A helix faced with alanine and glycine gives a partner few side chains to grip, and arginines beside it add charges that are costly to bury unpaired. This is the problem posed by a site on a MarR family transcriptional regulator from Microbacteriaceae.

The target sequence is: MPTDEVEEFAEQMAATLAAAGFPRMAARVMMALMTAESGRATAEELSRQLGASAAAISGATRYLQSMAIIRRLSIPGTRRHRYELPDHAWYDATSSQGQLYTHLIDLAERGLSAMRPDSKTAQRTAEMADYFRFMRERLPLLLEEWKATRG

The starting minibinder, of 90 residues, is: MKELSEEELRELIKVLFREDAGDNEEEFDEFYEDLFDFFREEFRDVPSVSWDVVDDDGNRYRIRVYFDDDGNIIIEVTNLDTGEVYVYRR

This is the structural model for those sequences.
């Protein structure tokens, strides 16, 4: 059972993630699963705990699943599902920025096609895209290095 | 790119969110409107959000949600087997 202090931790973490651009309800769901003893909850339990509509929970969990942060588990003998934060999920969440970098790279490349090739704007944009490609390539490797330190 | 009617979108949402959307029309209507409120609150500051889903017949779709310059919600549904793109604006 989470204490008031654990609930405060969860709310502050979610607020911090939201301030950094992470969807707010998704952050709240992730932290609810993080602080649940089992690491699991049904959508109904999340809705009650967070005071959120079924639609908000459905949208948040689908976002988290699309980012490979949580997974959906069947409950045997029912149509109901549980959501689970796997033991290493937050490692994957921090490294899963590859979709963001891919999107930023695609935008930068479209922007370059509208710029004069010799302009300083084009040079800065190309450098930004090169940096994002480097980061997309290297972040998974850095995560693997981290995992190797954990044994 | 084809325009998706509200009625077509509602049927798609019923299929794709069947487990979450309730068991009757009143619960579905509430879920449907709450889903748009969720999109407005949560995803305005994100370039777009997408999911891949499979309907009961095995058809694969990608749903992408974003906002236009006027603040309207745009829902793009791509049939991943045929490449057809359907768009709804609200």
């Amino acid at each position: 059972m989470p204490t008031d202090e654990v609930e405060e931790f969860a709310e502050q973490m979610a607020a911090t993630l939201a301030a950094a651009g992470f969807p707010r309800m998704a952050a709240r769901v992730m932290m609810a699963l993080m602080t649940a003893e089992s690491g699991r909850a049904t959508a109904e339990e999340l809705s009650r705990q967070l005071g959120a509509s079924a639609a908000a929970i459905s949208g948040a969990t689908r976002y988290l699943q699309s980012m490979a942060i949580i997974r959906r588990l069947s409950i045997p003998g029912t149509r109901r599902h549980r959501y689970e934060l796997p033991d290493h999920a937050w490692y994957d969440a921090t490294s899963s920025q590859g979709q963001l970098y891919t999107h930023l790279i695609d935008l930068a490349e479209r922007g370059l096609s509208a710029m004069r090739p010799d302009s300083k704007t084009a040079q800065r944009t190309a450098e930004m895209a090169d940096y994002f490609r480097f980061m997309r390539e290297r972040l998974p490797l850095l995560l693997e290095e981290w995992k190797a330190t954990r044994g | 790119m084809k325009e998706l009617s509200e009625e077509e979108l509602r049927e798609l949402i019923k299929v794709l969110f069947r487990e979450d959307a309730g068991d009757n029309e009143e619960e579905f209507d509430e879920f449907y409107e709450d889903l748009f409120d969720f999109f407005r609150e949560e995803f305005r500051d994100v370039p777009s959000v997408s999911w891949d889903v499979v309907d009961d017949d095995g058809n694969r779709y990608r749903i992408r949600v974003y906002f236009d310059d006027d603040g309207n919600i745009i829902i793009e549904v791509t049939n991943l087997d045929t490449g057809e793109v359907y768009v709804y604006r609200r």

All structures here are computed, and the effects on binding are predicted from them rather than measured. Each step makes one or more swaps in the baseline, the best binder so far, which changes only when a variant improves on it.

The first step combines L16→W, D34→N and E42→F. The backbone of L16 hydrogen-bonds to target R62, D34 grazes target S53 and A55, and E42 hydrogen-bonds to the backbone of target R24 and M25. So edited, the binder is predicted to bind less strongly. No reliable arrangement of the complex emerges. Phenylalanine cannot make glutamate's hydrogen bonds, although any of the swaps could be responsible.

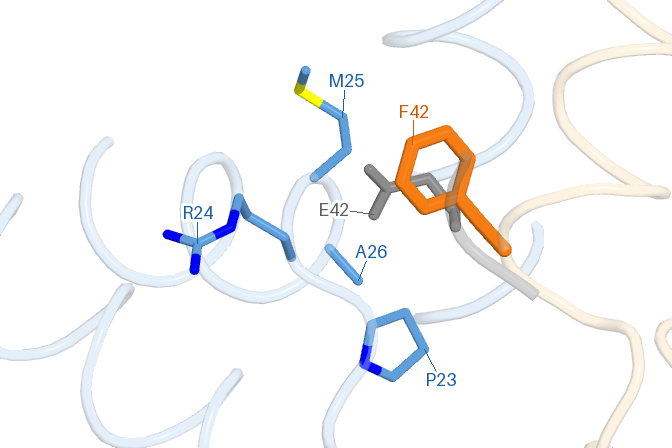
E42→F beside target P23, R24, M25 and A26, with the old side chain gray, the new one orange and target residues blue. Each close-up shows one of several predicted models, with close polar atoms joined by dashes; the text follows the consensus of the predictions, so the two can differ.

The next step pairs E42→K with F31→L, whose original ring rests on target A54, A55 and S58. Modelled with the target, this variant is seemingly a far weaker binder. Its placement is uncertain, but reduced cover of the alanines and a positive charge near target R24 are both plausible costs.

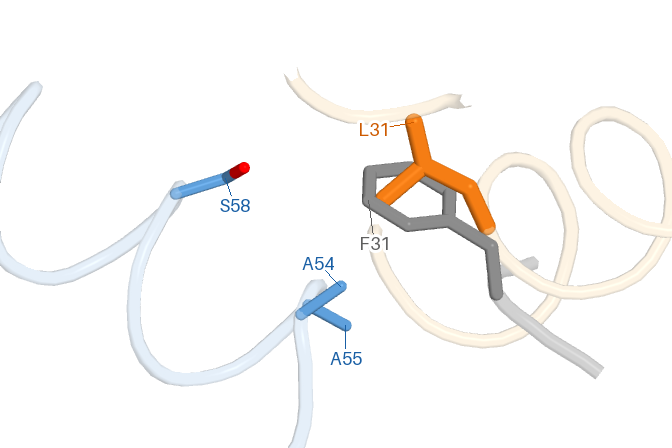
F31→L beside target A54, A55 and S58.

F43→A removes a ring that lies against target P23 and Y63, while E76→K alters a strand position with no lasting contact. The variant is predicted to be a better binder than the baseline, and both swaps are kept. Neither new residue steadily touches the target, so the contacts leave the gain unexplained.

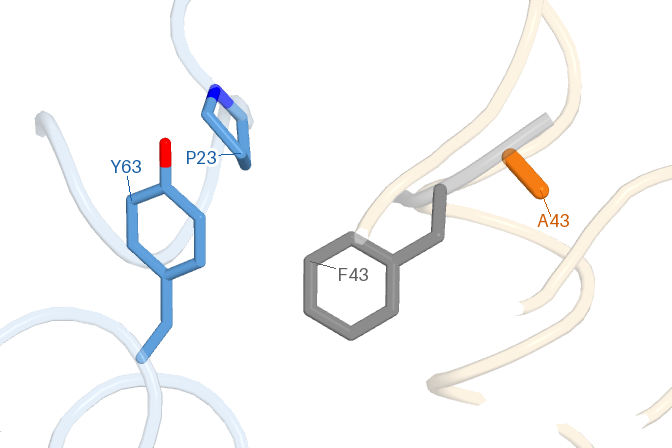
F43→A beside target P23 and Y63.

F17→Y and D34→E enlarge two interface residues: F17 meets target S58 and R62, and D34 now rests on target S53. With these swaps, the binder is expected to bind much less strongly. It has no well-defined position on the target. The added hydroxyl or the longer acid may fit poorly.

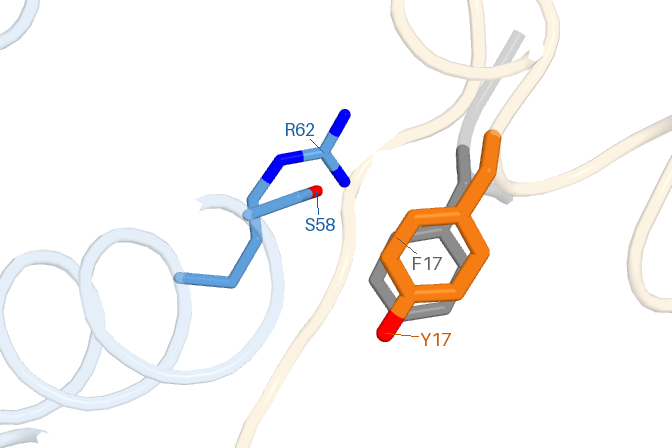
F17→Y beside target S58 and R62.

S50→T and V53→W lie in the binder's first strand, where S50 has no stable contact and V53 only brushes target R62. The modelled variant appears to be a stronger binder and becomes the baseline. The binder shifts, and T50 makes a backbone hydrogen bond to target S66. Binder E19 gains contacts with target R80 and the H81 backbone, and binder V46 with target Y63. W53 has no steady partner, so the benefit may come from the overall repositioning.

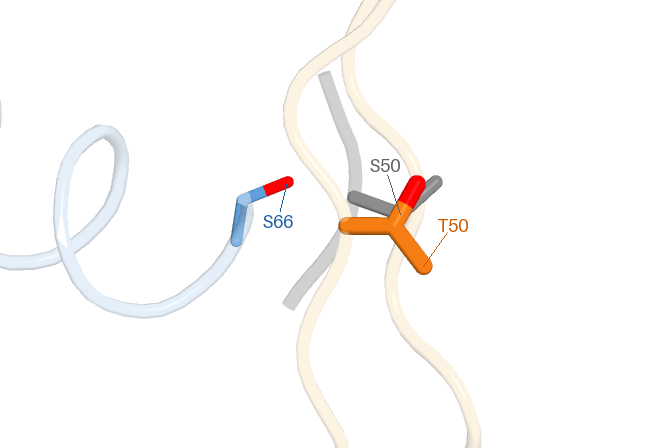
S50→T beside target S66, with the old binder laid onto the new pose.

F38→V shrinks a residue covering target G59 and A60, and E42→W replaces the acid that holds the target backbone. The predicted result is a worse binder than the baseline. In a shifted complex, V38 sits on target A55 and A56, while W42 spreads over target P23, G59, A60 and Y63. This nonpolar contact probably fails to repay the lost hydrogen bonds and phenylalanine packing.

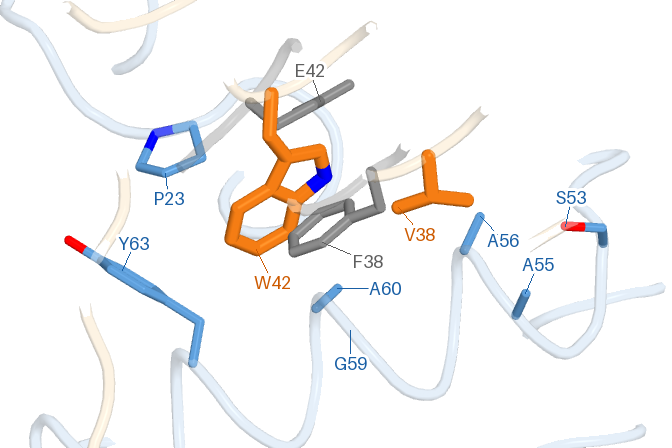
E42→W and F38→V among target P23, A55, A56, G59, A60 and Y63.

Another step joins E42→N to L35→F, at a leucine that skims target A55 and G59. If the binder is edited this way, it is predicted to bind far less strongly. No dependable pose is found. A neutral, shorter amide may hold the target backbone poorly, or the new ring may crowd the helix.

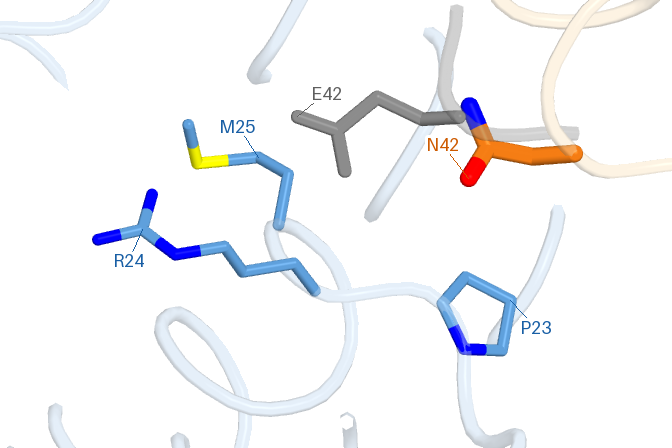
E42→N beside target P23, R24 and M25.

F31→K replaces the ring on target A54, A55 and S58, and P47→T a loop proline touching target H103. In the modelled complex, the variant seems a weaker binder. K31 reaches only target S53, and T47 makes no lasting contact, although binder D20 gains a hydrogen bond to target Y83. Lysine is probably a poor cover for alanine methyl groups, but losing the proline may also matter.

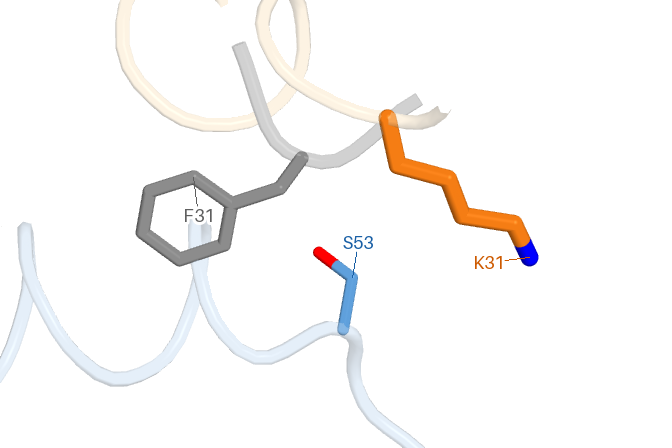
F31→K beside target S53, with the old binder laid onto the new pose.

F17→W enlarges the ring against target S58 and R62, while E42→D shortens the backbone-binding acid by one carbon. Against this target, the variant is computed to be far worse than the baseline. Its binding geometry is unresolved. Since the charge is preserved, insufficient reach at binder position 42 or excess bulk at 17 is the likelier cause.

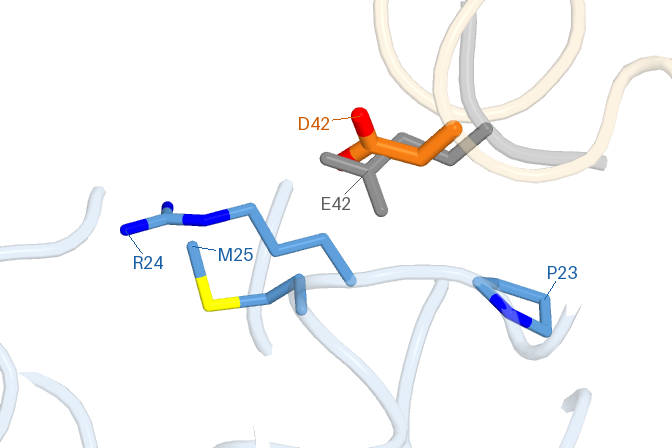
E42→D beside target P23, R24 and M25.

W51→L, made alone, trims a strand residue lying against target R62. With this swap, the binder is expected to bind less strongly. The complex rearranges so that L51 touches target G59, R62 and Y63, while binder E19 loses target R80 and the H81 backbone. Touching more residues need not help, and the broad indole may support the interface better than leucine can.

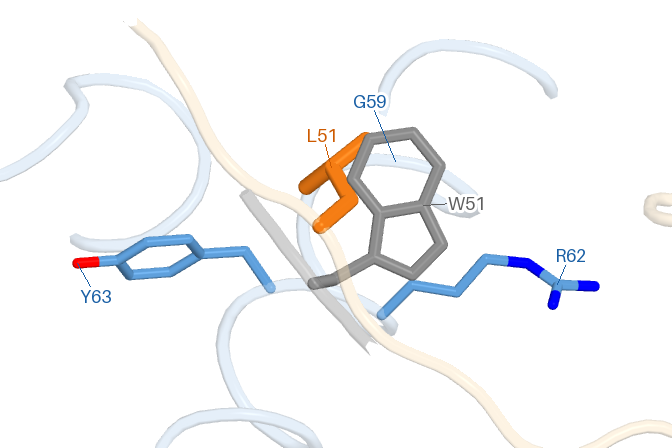
W51→L beside target G59, R62 and Y63, with the old binder laid onto the new pose.

L35→M changes the leucine in light contact with target A55 and G59. Modelled in complex, the variant is seemingly a weaker binder. M35 grazes only target A55. So small a difference explains little, though branched leucine may brace the binder's helix better.

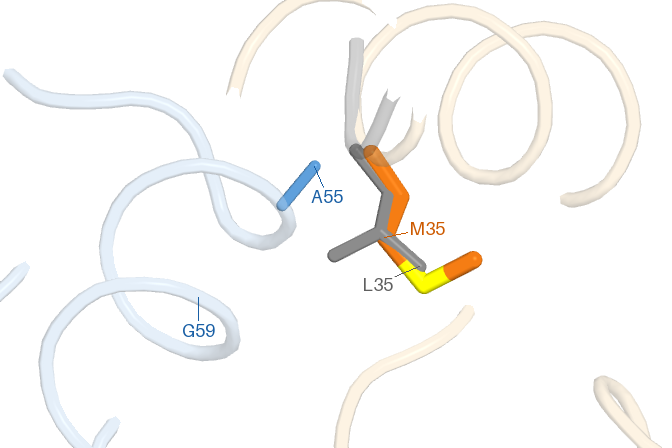
L35→M beside target A55 and G59.

E19→A removes an acid that forms a salt bridge with target R72, lies against target R80 and hydrogen-bonds to target H81. The variant is predicted to be a far worse binder than the baseline. It finds no convincing placement. The swap stands alone, which suggests that this polar network, beyond alanine's reach and chemistry, anchors the binder.

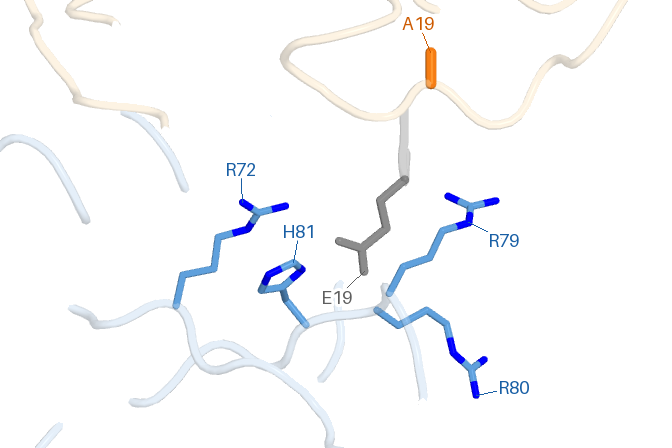
E19→A beside target R72, R79, R80 and H81, with the variant laid onto the earlier design's pose.

A43→L enlarges an alanine that has no steady contact. So edited, the binder is predicted to bind more strongly, and the swap is carried forward. L43 settles against target P23 and Y63, and binder F38 regains target A56. Leucine plausibly fills a hydrophobic space that alanine leaves open. The original phenylalanine touched the same pair, so shape or the altered surroundings may matter more than size.

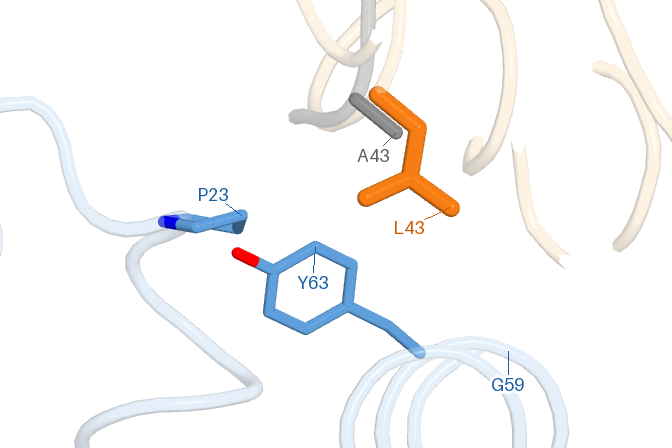
A43→L beside target P23, G59 and Y63.

E42→P changes only the glutamate bonded to the backbone of target R24 and M25. The modelled variant appears to be a much weaker binder. No trustworthy complex results. Proline cannot supply those hydrogen bonds and may also distort the binder's helix, two costs this step cannot separate.

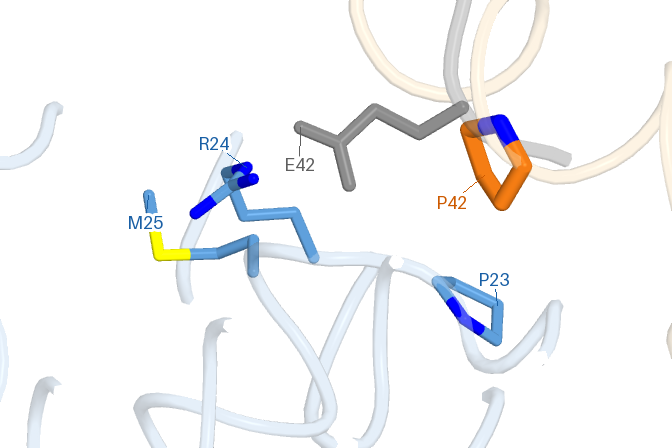
E42→P beside target P23, R24 and M25.

I63→V shortens a residue in the binder's second strand that has no lasting target contact. The variant is predicted to bind about as well as the baseline, which is retained. V63 also stays clear of the target, probably explaining the indifference, although binder L16 regains its backbone hydrogen bond to target R62.

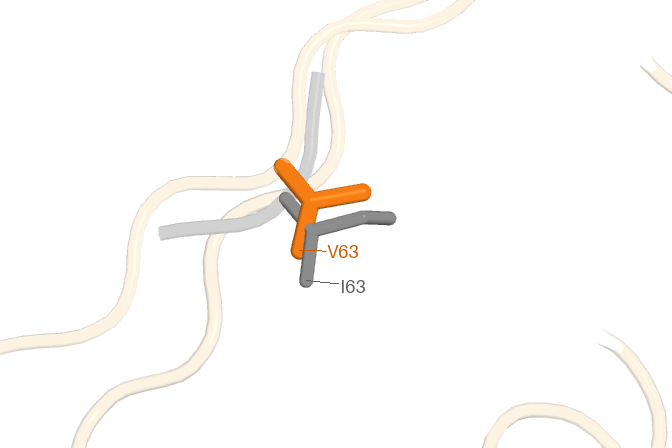
I63→V, with no target residue close enough to be drawn.

I63→V is then combined with L9→F and F17→M. Of the old residues, only F17 steadily meets the target, at S58 and R62. With these swaps, the binder is expected to bind more strongly, and all three are kept. M17 retains the same partners, while F9 and V63 have no steady ones. As the binder shifts, its L16 backbone hydrogen-bonds to target R62, and its D20 rests on target S58 and pairs with that arginine. Binder E19 and F38 give up some contact. Flexible methionine may permit this adjustment, but no swap can be credited alone.

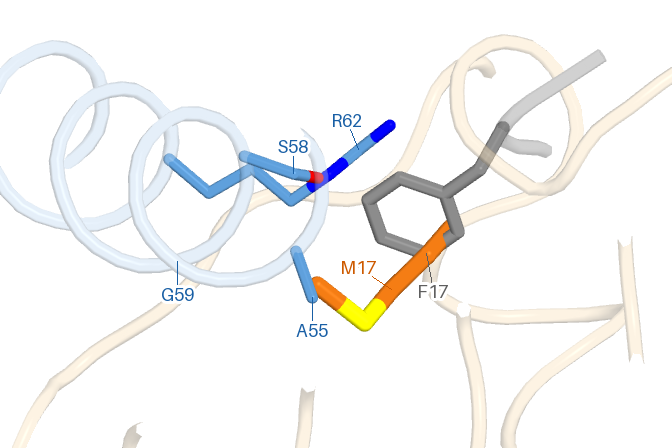
F17→M beside target A55, S58, G59 and R62.

This design is the best overall, with a confidently modelled interface and far better predicted binding than the start. It carries L9→F, F17→M, F43→L, S50→T, V53→W, I63→V and E76→K.

Its sequence is: MKELSEEEFRELIKVLMREDAGDNEEEFDEFYEDLFDFFREELRDVPSVTWDWVDDDGNRYRVRVYFDDDGNIIIKVTNLDTGEVYVYRR

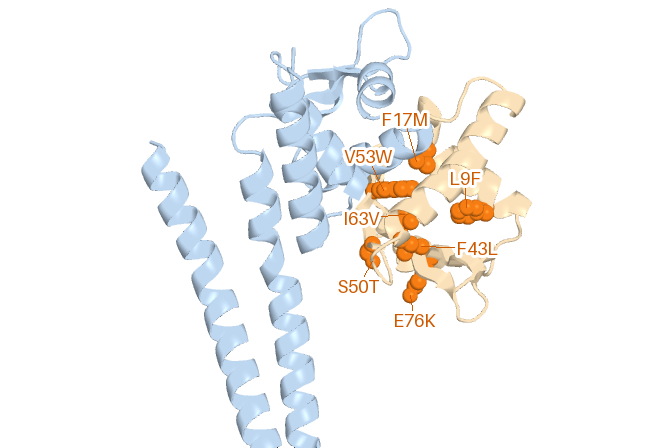
The whole final complex, with the target pale blue, the binder pale orange and side chains that differ from the start as orange spheres.

The predictions favor a binder that covers the target's small helical residues with hydrophobic side chains and surrounds that patch with acids. Binder F31 covers target A54, A55 and S58, binder L35 meets target A55, and binder F38 covers target M25, A56 and G59. In the final complex, binder W51 lies on target P23 and Y63, and binder W53 on target G59, R62 and Y63. Leucine is preferred to alanine at binder position 43, although its direct contacts do not persist. Position 17 accommodates methionine or phenylalanine against target S58 and R62.

Among the acids, the predictions most clearly favor binder E19, facing target R72 and H81, and binder E42, reaching the backbone of target R24 and M25. Binder D20, D23, D45 and D56 add salt bridges to the target's arginines. The swaps to avoid on their own evidence are E19→A, E42→P, W51→L and L35→M. Other replacements of E42, loss of the rings at 31 and 38, and larger aromatics at 17 also look unfavorable, though they appear only alongside other swaps.